# A minibinder for bacterial 3-oxoacyl-ACP synthase

Target, 3-oxoacyl-ACP synthase: MTLPKFLLADNSNFPEDIFVLHTEFPRFVINLKDDEIEWFEDLTGEKEEDIATELADLMDKAGAFYDEEIKQYE

Starting binder: RSRLKISIEPEIEEDEENRNYIFYLEIYLTNDEGEETGIRVKFDLPSLAKAVEELDEEEYEELVEKDWKEFEELAEQLKEALQ

Co-folded model of the target and the binder:
Amino acid sequence: MTLPKFLLADNSNFPEDIFVLHTEFPRFVINLKDDEIEWFEDLTGEKEEDIATELADLMDKAGAFYDEEIKQYE
Amino acid sequence: RSRLKISIEPEIEEDEENRNYIFYLEIYLTNDEGEETGIRVKFDLPSLAKAVEELDEEEYEELVEKDWKEFEELAEQLKEALQ
Repeated sequence: MTLPKFLLADNSNFPEDIFVLHTEFPRFVINLKDDEIEWFEDLTGEKEEDIATELADLMDKAGAFYDEEIKQYE
Repeated sequence: RSRLKISIEPEIEEDEENRNYIFYLEIYLTNDEGEETGIRVKFDLPSLAKAVEELDEEEYEELVEKDWKEFEELAEQLKEALQ
């Protein structure tokens, strides 16, 4: 089984929050409720610039992933 | 500079009477300040969700074991991806 690029997650301490995990570079978890991001990457040097360039697109893709996932519960 | 420390624990929740199980990963993230958050990723494996009522006990146990092995492989891939 191939690791999905995005994974839907939750945290029982924050049951209204929606988390999406990105499993390839730049690896992160985003809380879609407030757009807060926690990085699994070292944010120094060249990697920081690469991440900033892709960030807006990846946040859109994470949101789109969530939208697709919830369709199966309609 | 700041990097999350990760621990990943694969888990199963099983209701043997109803022949139902859910696999999930508990992911604990610790930041530089020592704050920890637990994120739970749930995987619904389709083979079990559809077939439980049609299986005898031995077939059910074989399916659970097969799905668990596949899930463990996924958990290892995730650990490698997130280290």

Every structure and outcome here is a computed prediction, with no experimental measurement behind it.

## The binder's N-terminal loop and strands

How does predicted binding shift, if at all, with the binder replacements L4M in the N-terminal loop and R40K in strand 3? The parent, here the starting design, has no reliable pose, so neither old residue has known contacts. Binding is not expected to shift, and the parent stays. In the variant, M4 rests on target F40, and K40 forms a backbone-to-backbone hydrogen bond with target D10, to no evident benefit.

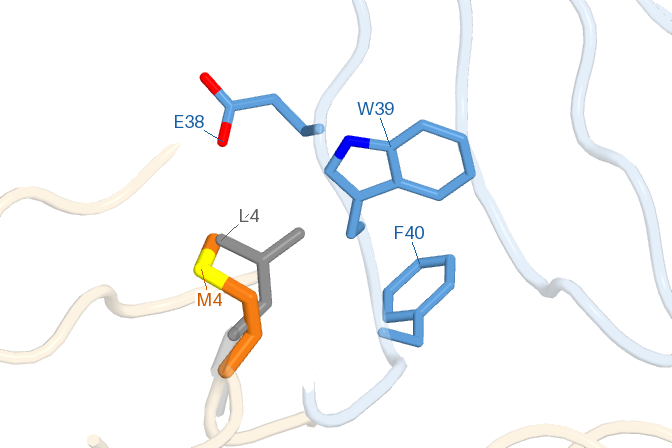
L4M beside target E38, W39 and F40, with the old side chain gray, the new one orange and target residues blue. Only one of the repeated predictions is pictured each time, with dashes for its possible hydrogen bonds; the text goes by what most predictions agree on, which may be fewer bonds.

How does F43H, in strand 3, fare against a parent in which F43 has no dependable partner? It fares about equally in the prediction and is set aside. H43 only grazes target P4 and L7, probably too lightly to anchor the binder.

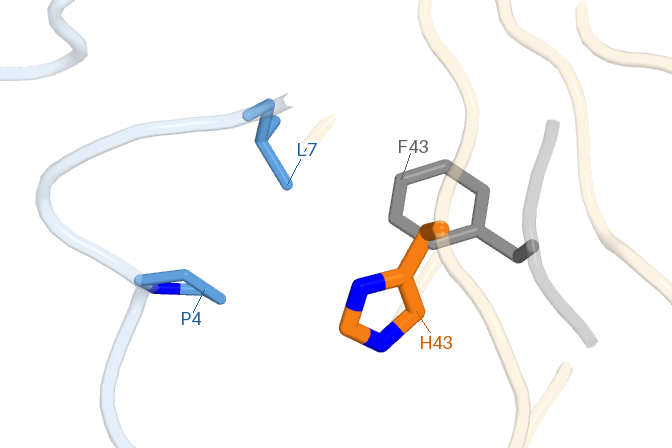
F43H with target P4 and L7.

Do L4F in the loop and E80I in helix 2, where the old contacts are likewise unknown, enhance predicted affinity? No, it is comparable, and neither is kept. Even with these hydrophobic side chains, the binder finds no convincing position on the target.

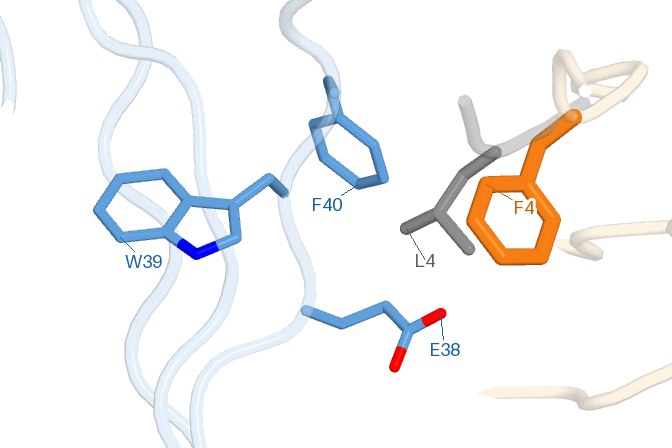
L4F with target E38, W39 and F40.

Does modelled binding shift with I12V in strand 1 and R40D in strand 3, again replacing residues with no established contacts? It stays about level, so the parent remains. The pose is still uncertain, leaving no contacts by which to judge the smaller side chain or the reversed charge.

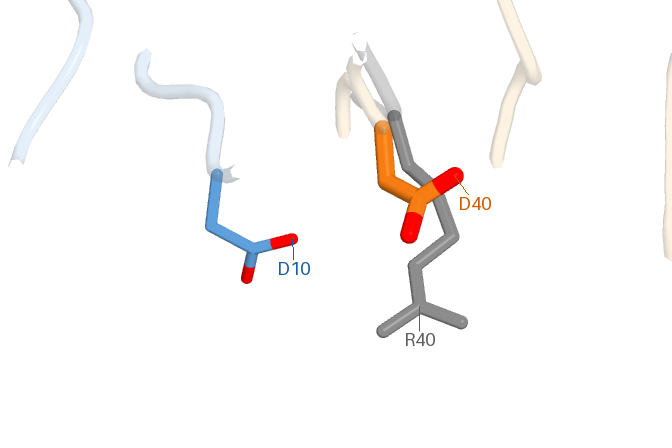
R40D with target D10.

How does G38V fare, replacing a strand 3 glycine that has no defined target partner? It is predicted to fare far better and becomes the parent. The binder now has a credible pose, with the backbone of V38 hydrogen bonded to target N11. Glycine is flexible, while branched valine favors an extended backbone, so the replacement may steady the strand for pairing with the target.

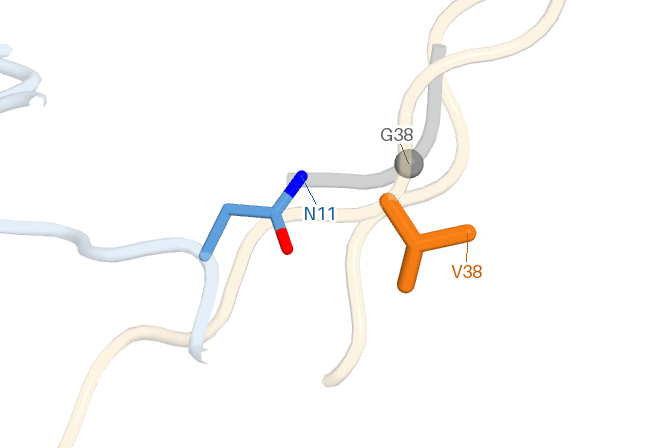
G38V with target N11.

## Around the rim of the interface

Does K50R, at a helix 1 lysine with no lasting target contact, enhance computed affinity? No, it is comparable, and K50 stays. R50 finds no steady partner either, which probably explains why exchanging one positive residue for another matters so little.

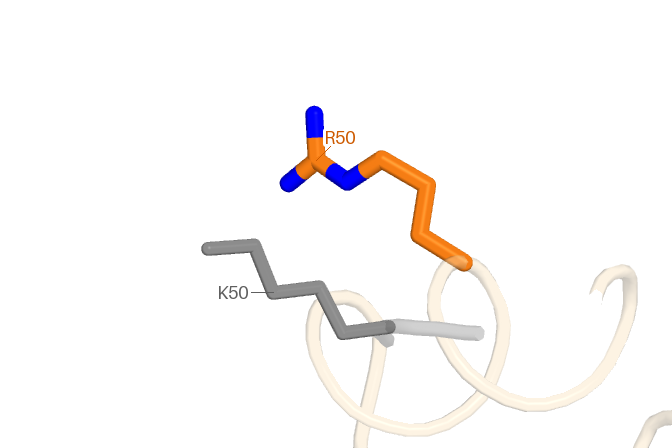
K50R, with no target residue near enough to draw.

What shift in predicted binding follows R1K, where the binder's first residue brushes target D42 and L43? There is essentially none, and the parent is unchanged. K1 brushes only L43, and it preserves the charge at what appears to be a peripheral position.

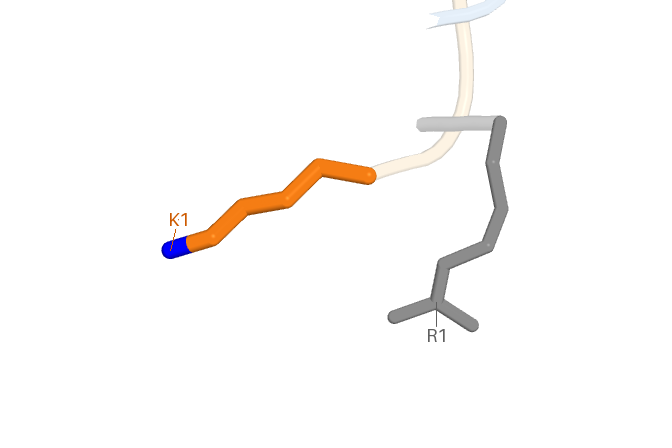
R1K, with the old binder overlaid on the new pose and no target residue near enough to draw.

How do the loop replacements R1E and R3F fare together? In the parent, R1 skims target D42 and L43, while R3 lies against target F40 and near the similarly charged target R27. The variant is predicted to fare worse and is dropped. E1 has no steady contact and F3 only grazes target W39 and F40, although binder L78 and L82 gain packing against target L21. Lost R3 packing, or a negative charge near acidic target residues, could be responsible.

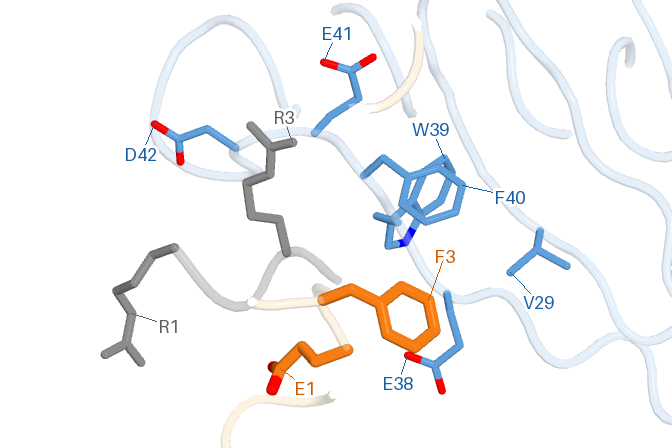
R3F and R1E with target V29 and the stretch from E38 to D42.

## Strand 3 and its neighbours

How does modelled binding shift with I39K and F43M in strand 3, where I39 sits against target A9 and F19, and F43 against target L7? It shifts sharply downward, and the parent stays. The pose moves: K39 retains only A9, and M43 meets target P4 instead of L7. Binder A81 gains target R27, but R3 leaves target R27 and F40, and L4 loses target E38. A charge on a hydrophobic patch is a plausible cause, though losing the F43 ring may also matter.

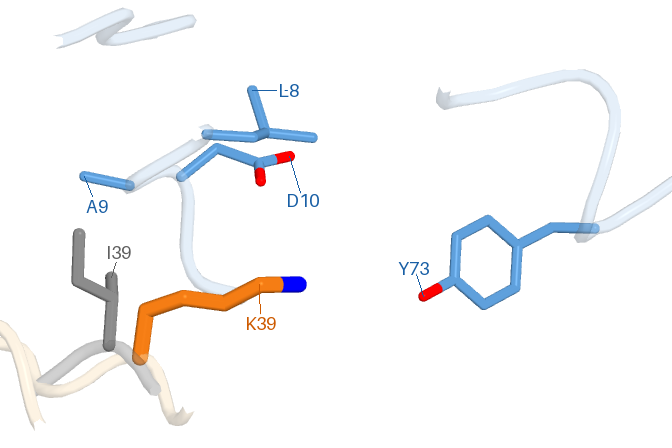
I39K with target L8, A9, D10 and Y73, the old binder overlaid on the new pose.

How does the pair R1S and R40N fare? R1 lightly touches target D42 and L43, while R40 makes both a backbone hydrogen bond and a salt bridge with target D10. The pair fares better in the prediction and is carried forward. S1 grazes D42, and N40 keeps the backbone bond without the salt bridge. These contacts do not explain the gain, and neither replacement can be credited alone.

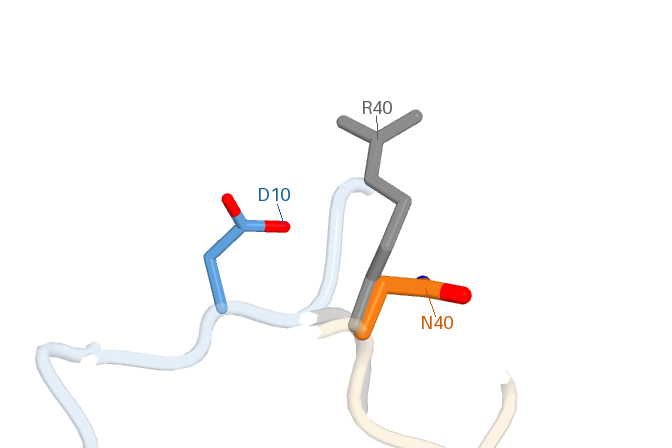
R40N with target D10.

Do I39L in strand 3 and L82F in helix 2 enhance predicted affinity? I39 rests on target A9 and F19, and L82 on target R27 and F40. Yes, it is enhanced in the model, and this variant becomes the parent. Both positions keep their partners, while L39 adds target N11, and both F82 and binder L78 add target T23. Fuller packing may outweigh the losses: the V38 hydrogen bond to N11, and the packing of L4 on target W39 and L74 on target L3.

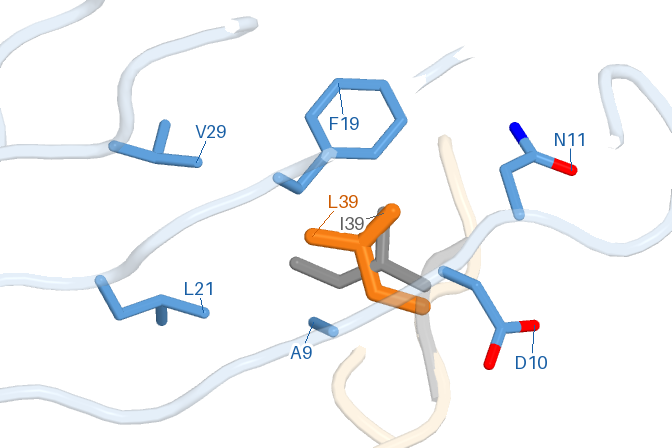
I39L with target A9, N11, F19 and nearby residues.

Which way, if any, does computed binding move with K42Y and F82L? K42, in strand 3, has no steady partner, whereas F82 lies against target T23, R27 and F40. It moves far downward, and both replacements are discarded. Y42 skims target L8 and D10, and L82 loses T23. Binder L74 regains target L3, and Q77 hydrogen bonds to the backbone of target M1. Reduced packing at position 82 may contribute, but this step cannot separate the two replacements.

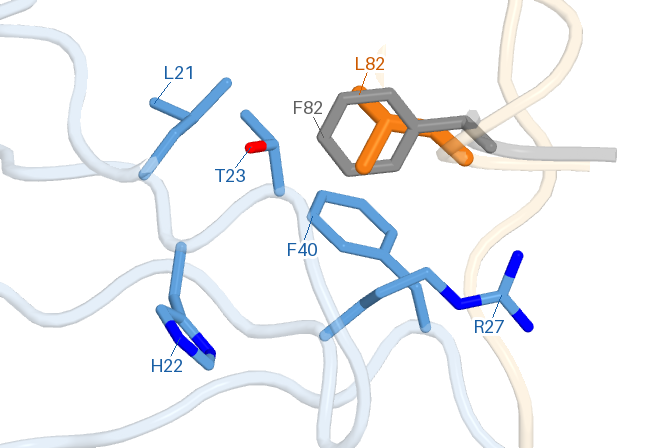
F82L with target L21, H22, T23, R27 and F40.

How does I27L in strand 2 fare alongside K42Y, given that I27 contacts target L21 and K42 has no regular contact? The variant is expected to fare about equally and is not kept. L27 still meets L21, and Y42 just reaches target D10. Either aliphatic side chain seems able to serve at binder position 27.

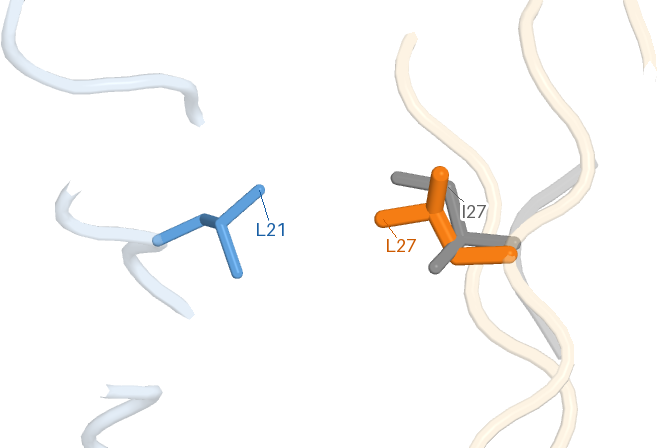
I27L with target L21.

Does K42Y alone, replacing that same unengaged lysine, enhance modelled affinity? No, it is comparable, and K42 remains. The tyrosine again only brushes target D10, suggesting that this side chain contributes little to the interface.

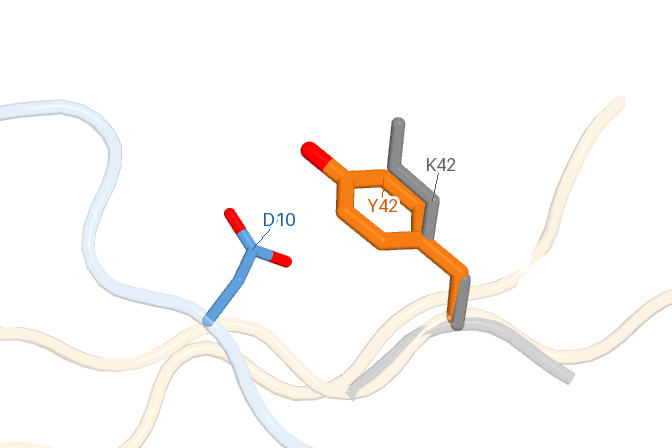
K42Y with target D10.

## The C-terminal end of helix 2

How does predicted binding respond to K42G with A81W? K42 has no stable contact, and A81, in helix 2, hydrogen bonds through its backbone to target R27. It falls steeply, so the parent stands. G42 has no steady partner either. W81 keeps the R27 bond, presses against target L3, T23 and E24, and bonds to the T23 backbone, but binder Q83 loses its backbone bond to R27. Glycine may loosen strand 3, or tryptophan may crowd the helix end despite its added contacts.

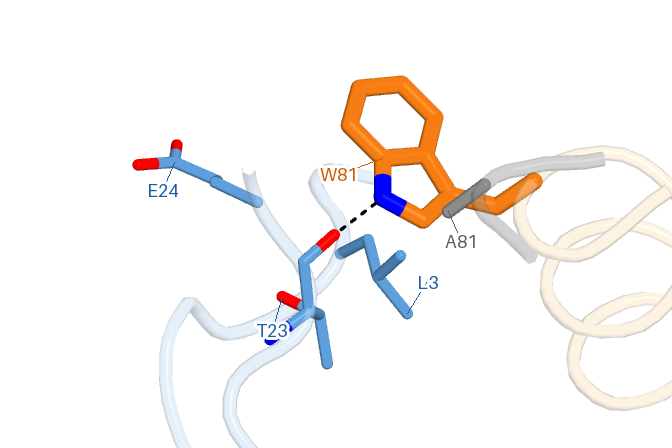
A81W with target L3, T23 and E24.

How does F82L fare by itself, removing the ring that meets target T23, R27 and F40? It is predicted to fare worse, and F82 stays. L82 holds R27 and F40 but loses T23, while binder L74 picks up target L3. The larger ring probably fills this site more completely. The drop is smaller than with K42Y included, a difference the contacts do not clearly explain.

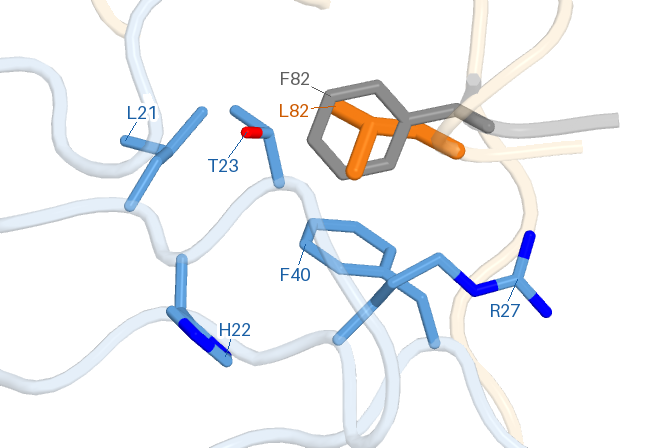
F82L with target T23, R27, F40 and neighbouring L21 and H22.

Do L4V and F82D enhance computed affinity? L4 rests on target E38 and F40 and pairs its backbone with target W39, while F82 contacts target T23, R27 and F40. No, the predicted affinity is greatly diminished, and neither is kept. Both new residues lack steady contacts, and the pose moves. Binder T37, L39 and F43 gain target N11, V29 and P4, respectively, while R3, L39 and L78 lose target E41, A9 and L3. Shortening one hydrophobic side chain and putting a charge in place of another likely undoes the packing around target F40.

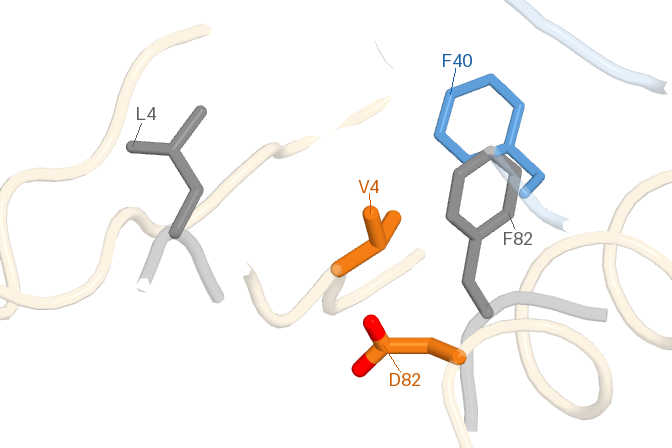
F82D and L4V with target F40, the old binder overlaid on the new pose.

Is there a shift in expected binding with N40D and L78V, where N40 pairs its backbone with target D10 and L78 lies against target L3, L7 and T23? There is no appreciable shift, and the parent is retained. D40 keeps the backbone bond despite the nearby negative charge of D10, and V78 holds only L3. Two new contacts may compensate: binder Q77 bonds to the backbone of target M1, and F82 reaches target L21.

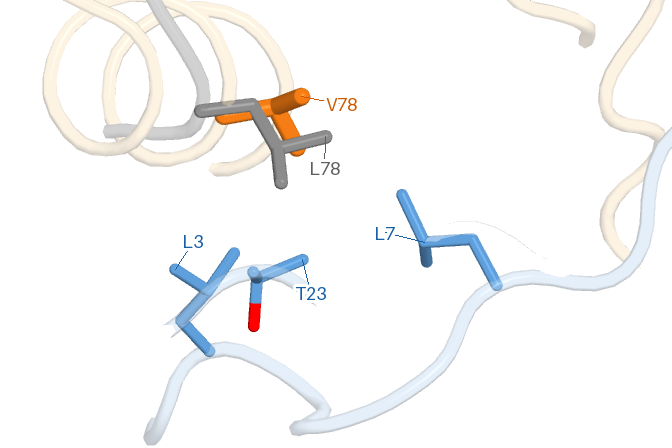
L78V with target L3, L7 and T23.

## The whole interface

The best design overall carries R1S, G38V, I39L, R40N and L82F. It is predicted to bind far better than the starting design, and its interface is modelled with confidence.

Its sequence: SSRLKISIEPEIEEDEENRNYIFYLEIYLTNDEGEETVLNVKFDLPSLAKAVEELDEEEYEELVEKDWKEFEELAEQLKEAFQ

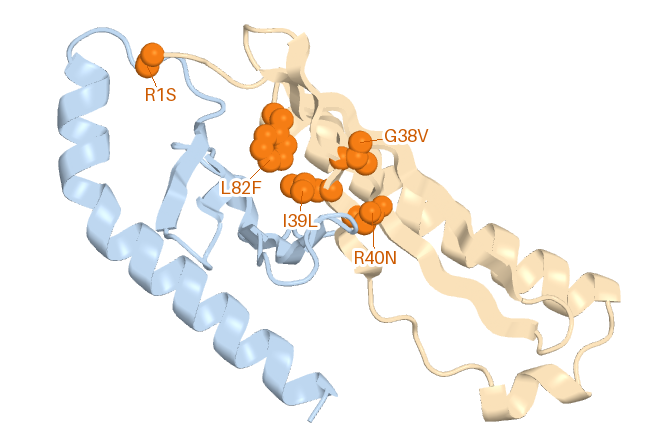
The final complex, with the target pale blue, the binder pale orange and side chains that differ from the start as orange spheres.

The predictions favor a binder whose strand 3 pairs with the backbone of target D10 and presents hydrophobic side chains alongside it: L39 to target A9, N11 and F19, V41 to target L7 and A9, and F43 to target L7. Valine in place of glycine at position 38 gives the clearest single gain, probably by supporting that strand. Position 40 supplies the backbone bond and appears not to need a salt bridge.

They also favor hydrophobic packing around target F40, from binder L4, I6, L29 and F82, with the aromatic ring at 82 preferred over leucine. Binder I27 covers target L21, L78 covers target L3, L7 and T23, and the backbones of A81 and Q83 hold target R27.

Conservative replacements at binder positions 1, 27 and 50 make little predicted difference. The predictions argue against a charge at 39 or 82, glycine at 42 with tryptophan at 81, and R1E with R3F, although each of these warnings comes from a step with paired replacements.